The only cysteine of the target, a DUF2200 domain-containing protein from Lactobacillaceae, sits in a loop at the binding site. Nearby helices present a hydrophobic patch bordered by charged side chains. The starting binder, a 68-residue minibinder, meets this surface with its strands and loops.

Target sequence: MPKKDITQMYFNDIYPLYVKKVERKGHTQAEVDQIITWLTGYNQDSLRAILQNEITFEDFFNQAPKFNDQAKLITGTICGVKVENITDPLVQKIRYLDKLIDELAHNKQMAKILRH

Starting binder sequence: EELLSFGFSLLKTPDGSENYAEGDYNDDNPDVYEFYVEDDGEVREITIDRKNIEVEYDKNLPIIVIKQ

Folding the sequences together gives this model.
């Protein structure tokens, strides 16, 4: 049964949904991976290895090689909440990822998605 | 933003089944939502009129309840 705590949901189960969401809008898996690697410091090889296993969002972010300090510039609403207002740091990181994927799905330019 | 987008969430069908899902409104017809649902290693797409959706929140997880 799916868990109701988003930190304990499996990243490997959700990742394909991100890919399907952006592909329907004419975008690519490579662009999803570009967002993830920018946010977390994983590279393609380590991301592929992660995806071969069951890993919770908690473990995924806690093991991230270099969570991007520019993530604090991510603002906006996803799931009815402004991401900048989320106080639990792990939940906020999860919703940062959701927000960036959502921006890609709504055709925001990659240069603007990847905050600087 | 005027319309809600959902990150990953729990989708609950009338029969009580619950699945991970990623949902969003359709840009061309925002009265409908599209969900990509994980089901035993498969991904399915479900299209639902927004009026047939009720949203519950369990902590930080939206639960998308589909009405009959």
């Amino acid at each position: 049964m799916p868990k109701k705590d988003i930190t304990q949901m499996y990243f490997n189960d959700i990742y394909p949904l991100y890919v399907k969401k952006v592909e329907r809008k004419g975008h690519t898996q490579a662009e999803v991976d570009q967002i993830i690697t920018w946010l977390t410091g994983y590279n393609q090889d380590s991301l592929r290895a992660i995806l071969q296993n069951e890993i919770t969002f908690e473990d995924f972010f806690n093991q991230a090689p270099k969570f991007n300090d520019q993530a604090k510039l991510i603002t906006g609403t996803i799931c009815g909440v402004k991401v900048e207002n989320i106080t639990d740091p792990l939940v906020q990181k999860i919703r940062y990822l959701d927000k960036l994927i959502d921006e890609l799905a709504h055709n925001k330019q990659m240069a603007k998605i990847l905050r600087h | 933003e005027e319309l809600l987008s959902f990150g990953f969430s729990l989708l609950k069908t009338p029969d009580g089944s619950e699945n991970y899902a990623e949902g969003d409104y359709n840009d061309d017809n925002p009265d409908v939502y599209e969900f990509y649902v994980e089901d035993d290693g498969e991904v399915r797409e479900i299209t639902i009129d927004r009026k047939n959706i009720e949203v519950e929140y369990d902590k930080n997880l939206p639960i998308i309840v589909i009405k009959q």

All structures and effects described here come from computation, and none from experiment. Each mutant is built on and compared with the reference, the best design up to that point. Mutations always refer to the binder.

With D27E and D58T, the binder is expected to bind less tightly. Loop residue 27 trades its salt bridge with target K25 for a hydrogen bond to target H106, while strand residue 58 loses its marginal contact with target K4. Either change could be responsible, and the starting design remains the reference.

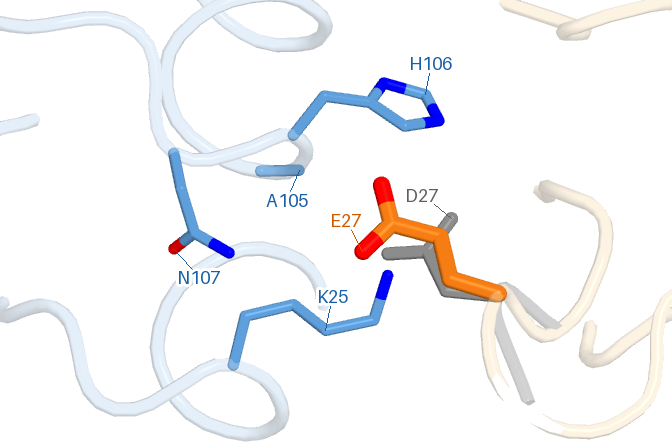
D27E near target K25, H106 and N107, with the old side chain in gray, the new one in orange and target residues in blue. In every panel, a dashed line is a polar contact in that particular model; the text follows the consensus of the predictions, so the two can differ.

For the L10E and N19L mutant, predicted binding is about the same. Binder L10 rests against target P2 and K4, whereas glutamate forms a salt bridge with K4, plausibly compensating for the lost packing. Position 19, which only grazed target P2, makes no lasting contact as leucine. Neither mutation is kept.

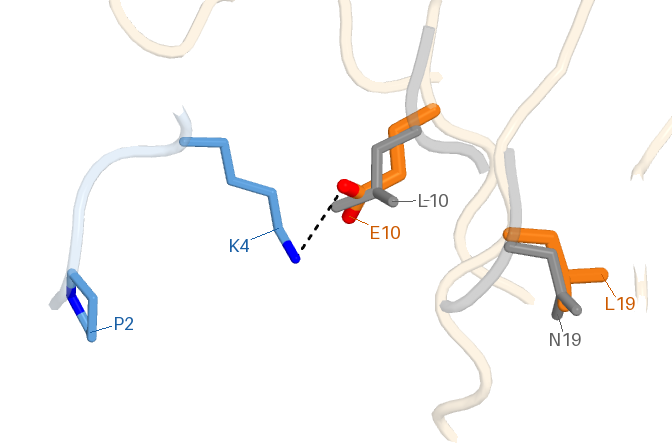
L10E and N19L with target P2 and K4.

F8K is predicted to leave binding essentially unchanged. The loop phenylalanine lies in a pocket formed by target I6, M9, I14, F57 and I94. Lysine retains most of this packing through its aliphatic stem and adds a hydrogen bond to target Y18 and a salt bridge to target D98. Its proximity to the positive target R95 may offset these gains. The reference stands.

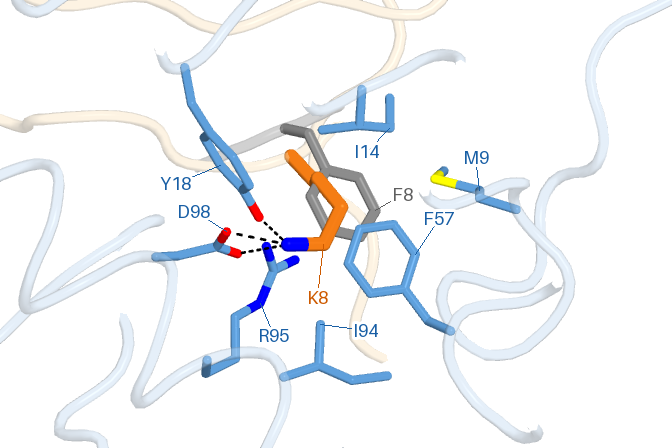
F8K among target M9, I14, Y18, F57, I94, R95 and D98.

With Y36E and L61W, weaker binding is expected. The strand tyrosine at 36 lies across target K20, K21 and R24. Glutamate pairs with R24 and touches target L17 but leaves K21, suggesting that charge may not replace a broad ring here. Tryptophan at 61, however, also loses the leucine's contact with target K4, so the cause is unresolved. Both are dropped.

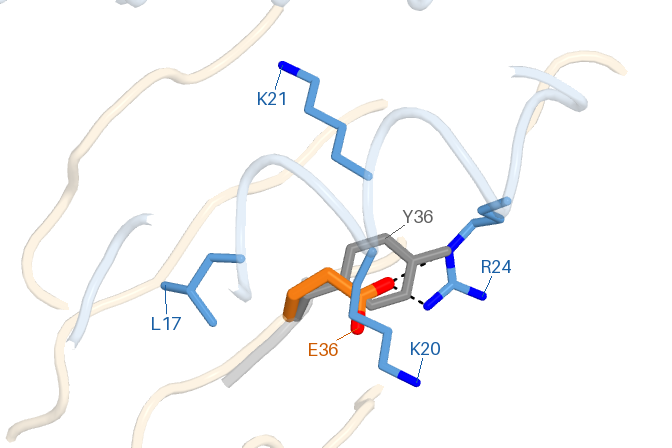
Y36E beside target L17, K20, K21 and R24.

For the Y20N and Y36W mutant, the prediction is tighter binding. Tryptophan covers the same target K20, K21 and R24, and its larger ring is chemically suited to their long stems and positive charges. Asparagine at strand position 20 keeps target I14 but gives up target P2, M9 and D13. The contacts do not readily explain the gain or apportion it. This mutant becomes the reference.

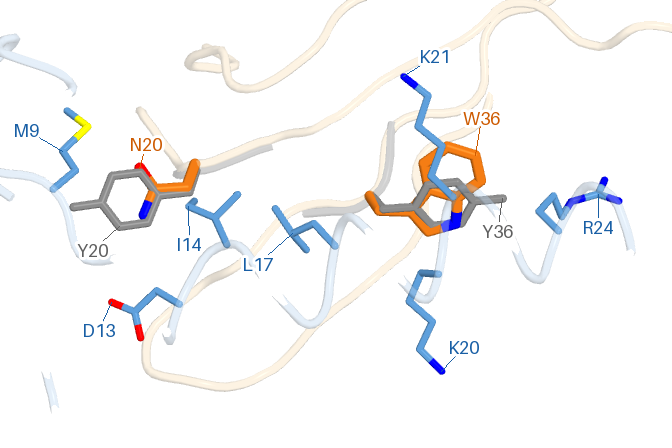
Y36W and Y20N with target M9, D13, I14, L17, K20, K21 and R24.

L4I with W36P is predicted to weaken binding greatly, and the complex can no longer be modelled reliably. Binder L4 only brushes target G80, so the proline is the likelier cause: it removes the ring covering target K20, K21 and R24, and it lacks the amide hydrogen used in strand pairing. The pair is discarded.

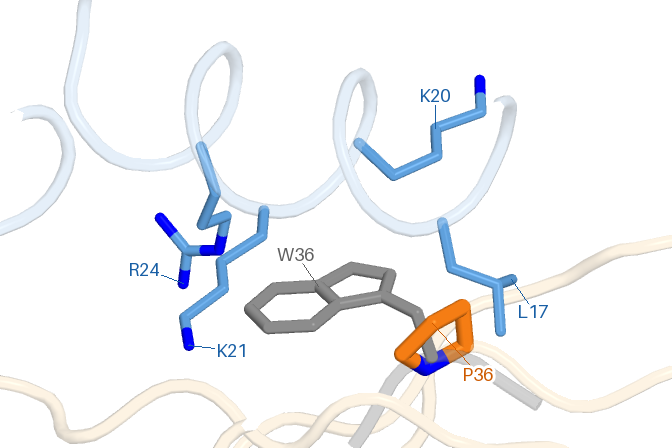
W36P laid onto the earlier design's pose, beside target L17, K20, K21 and R24.

With S5Y and L10E, the binder is expected to hold the target less tightly. The loop serine hydrogen-bonds to target K21 and D102. Tyrosine loses those bonds and leans on target H106, though the backbone bond to target C79 survives. Binder E10 again pairs with target K4 and was tolerated earlier, which points toward position 5. Neither is retained.

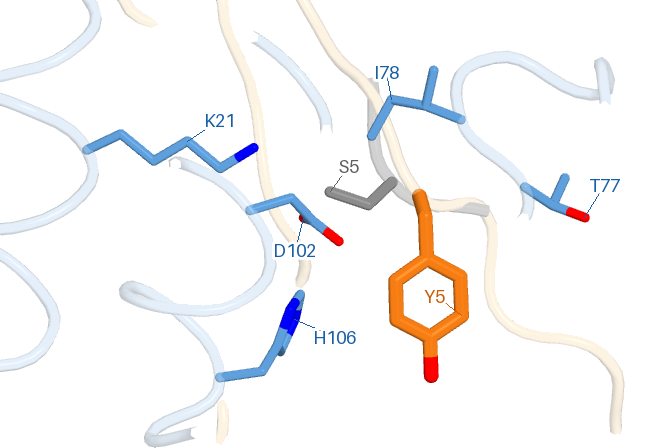
S5Y near target K21, I78, D102 and H106.

For the E22V and D27E mutant, predicted binding is far stronger. Strand residue E22 forms a salt bridge with target K21 but lies against target L17 and Y18, close to the negative target D98. Valine removes that like-charge pairing and packs against L17, Y18 and K21, a plausible source of the gain. Binder E27 reaches target H106, this time keeping the salt bridge to target K25. Both mutations enter the reference.

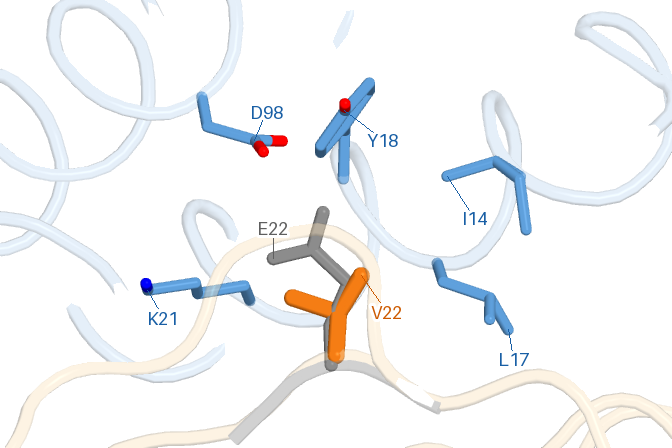
E22V among target I14, L17, Y18, K21 and D98.

L4I with V43I is predicted to have little effect on binding. Isoleucine at 4 contacts target C79, and isoleucine at strand position 43 adds target P16 to its existing partners L17 and K20. The extra packing brings no evident benefit, and neither is kept. Tolerance of L4I here further implicates proline in the earlier result.

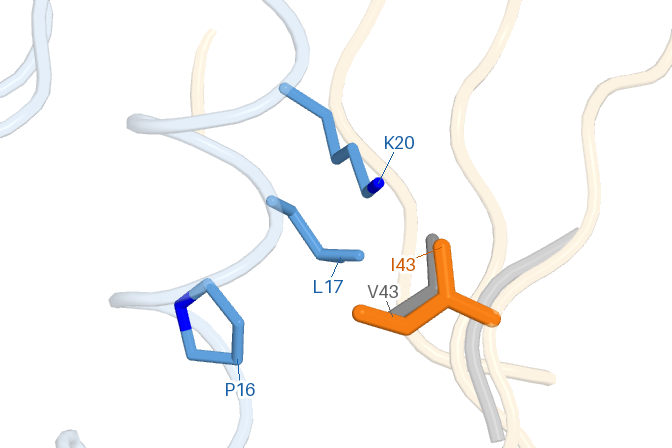
V43I against target P16, L17 and K20.

With D24F, the binder is expected to bind more weakly. Phenylalanine at this strand position removes a negative charge near target D102 and adds packing with target K25 and A105. However, the aspartate's hydrogen bond to target H106 disappears, as do those from binder S5 and E27. Polar contacts around the histidine appear to outweigh added bulk, and D24 stays.

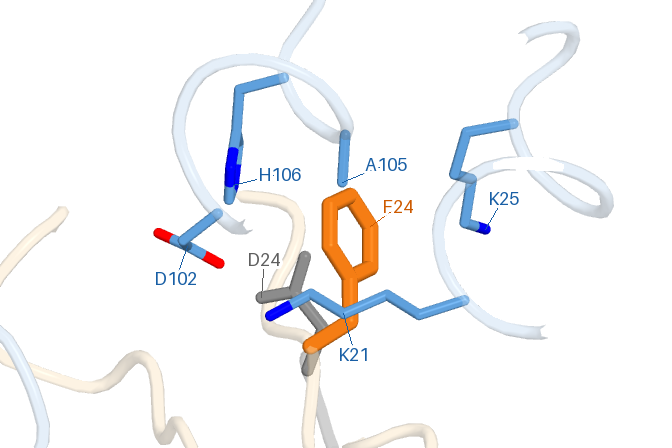
D24F with target K21, K25, D102, A105 and H106.

For S5Y alone, the prediction is much weaker binding. Tyrosine presses against target D102 and H106 where serine formed hydrogen bonds, and binder F6 loses contact with target C79. The position seems to need a small polar side chain, so serine is retained.

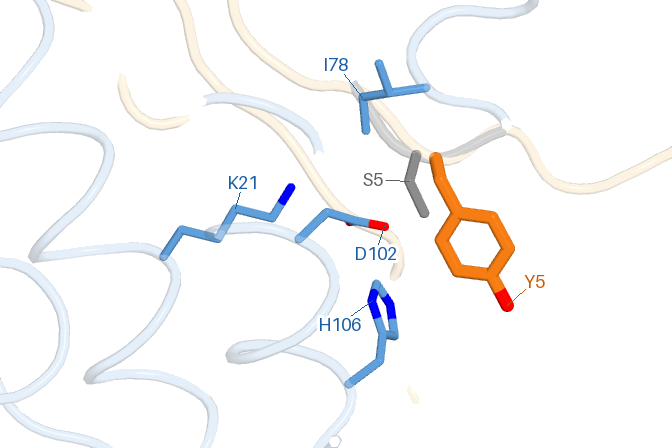
S5Y beside target K21, I78, D102 and H106.

F6L with D58S is predicted to weaken binding. Leucine in the loop keeps the backbone hydrogen bond to target K21 but lacks the ring's contact with target C79. Serine at 58 loses target K4, as threonine did, and binder N60 loses its backbone hydrogen bond with target R95. These effects cannot be separated, and the reference is unchanged.

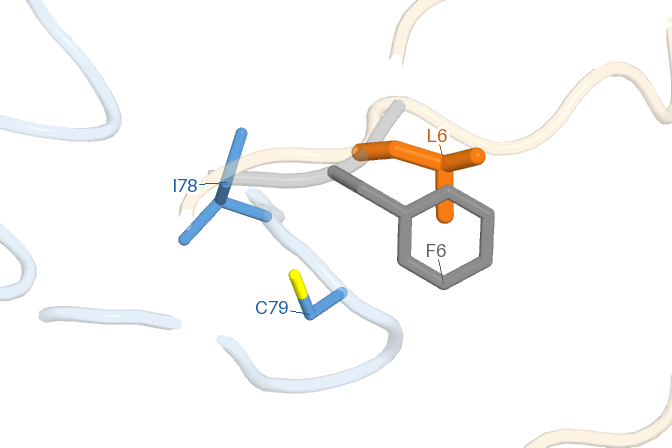
F6L near target I78 and C79.

With F8I, the binder is expected to bind more tightly. Isoleucine preserves the packing with target I6, M9, I14 and F57 and the backbone hydrogen bonds with target R95 and D98, and it now also packs against D98. The compact branched side chain may fit the pocket better than the ring, although the contacts differ little. F8I is carried forward.

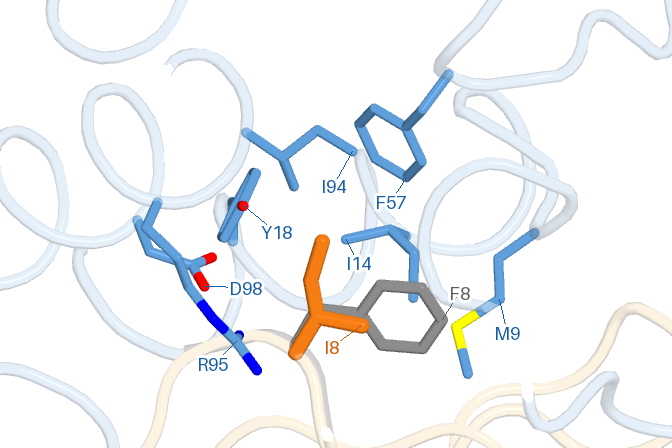
F8I among target M9, I14, Y18, F57, I94, R95 and D98.

For the F6Y and W36Y mutant, computed binding is about the same. Tyrosine at 6 maintains contact with target C79, and tyrosine at 36 covers target L17, K20, K21 and R24 as tryptophan does. Both positions appear to accept another aromatic ring, which cautions against crediting tryptophan alone for the earlier gain. Neither mutation is adopted.

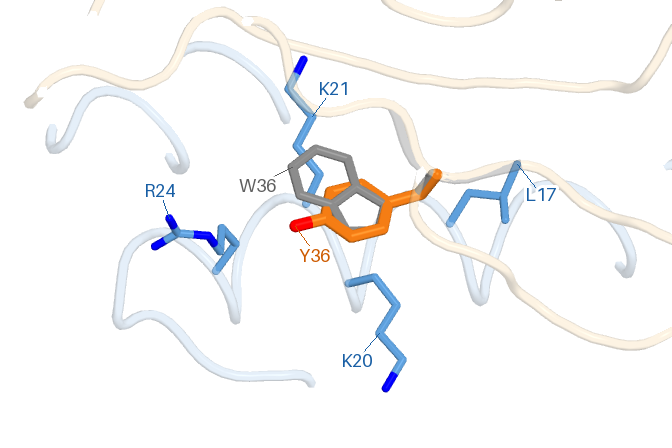
W36Y across target L17, K20, K21 and R24.

I8N with D58H is predicted to leave binding roughly as it is. Asparagine keeps the backbone bonds to target R95 and D98 and most of the pocket contacts, while histidine at 58 packs against target K4. Position 8 may depend substantially on its backbone, although the histidine could be masking a loss. The reference stands.

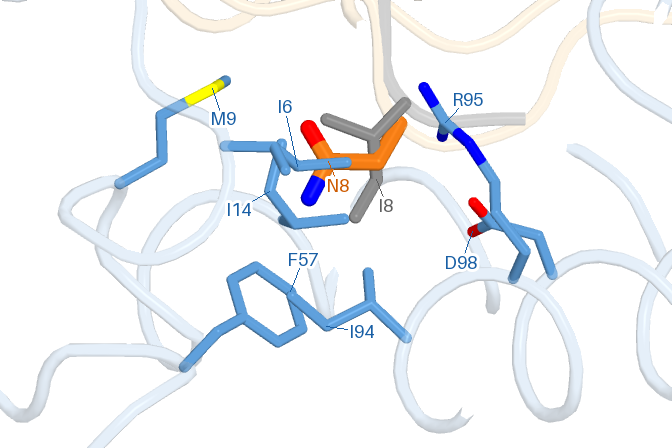
I8N among target I6, M9, I14, F57, I94, R95 and D98.

With E27D, the binder is expected to bind about as tightly. The shorter aspartate keeps the salt bridge to target K25 but no longer reaches target H106. That contact therefore seems dispensable, suggesting that E22V supplied most of the earlier large gain. Glutamate remains in the reference.

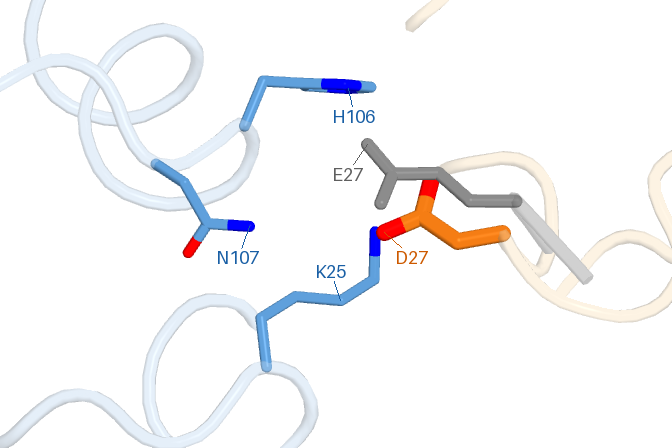
E27D near target K25, H106 and N107.

For the F6M and Y25W mutant, predicted binding is far weaker. Methionine, like leucine, loses the packing against target C79. Tryptophan at strand position 25 still contacts target H106, but binder D24 no longer packs there and binder S5 loses its hydrogen bond to it. Either the missing ring at 6 or the added bulk at 25 could be responsible, and both mutations are discarded.

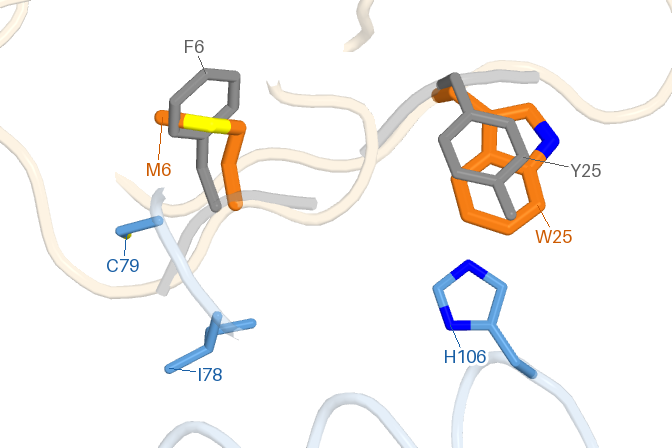
F6M and Y25W with target I78, C79 and H106.

The best design overall carries F8I, Y20N, E22V, D27E and Y36W. Its interface is modelled with confidence, and it is predicted to bind far more tightly than the starting design.

Final binder sequence: EELLSFGISLLKTPDGSENNAVGDYNEDNPDVYEFWVEDDGEVREITIDRKNIEVEYDKNLPIIVIKQ

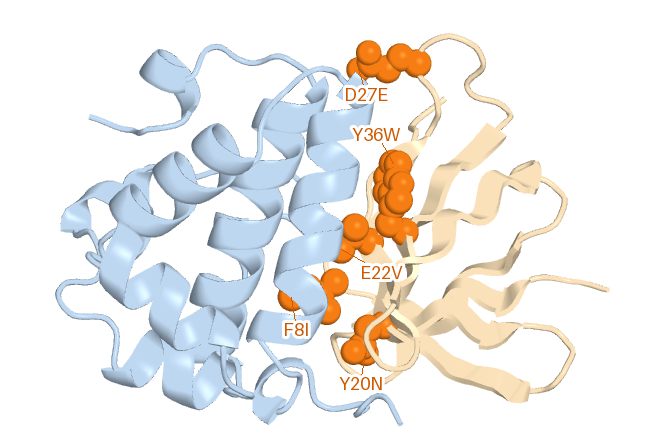
The final complex, with the target in pale blue, the binder in pale orange and side chains that differ from the start as orange spheres.

The predictions favor a binder whose loop follows the target closely. Serine at 5 bonds to target D102 and H106 while its backbone pairs with target C79, and an aromatic residue at 6 appears to suit the same cysteine. Position 8 links its backbone to target R95 and D98. Isoleucine outperforms phenylalanine in this pocket, although polar residues are tolerated.

On the strands, the predictions favor valine over glutamate at 22, against target L17, Y18 and K21, and tryptophan or tyrosine at 36, across the stems of target K20, K21 and R24. Aspartate at 24 serves target H106, and either acidic residue at 27 can pair with target K25. The clearest changes to avoid are tyrosine at 5, phenylalanine at 24 and, very probably, proline at 36. Evidence from paired mutations also argues, less firmly, against glutamate at 36, nonaromatic residues at 6, tryptophan at 25 or 61, and serine or threonine at 58.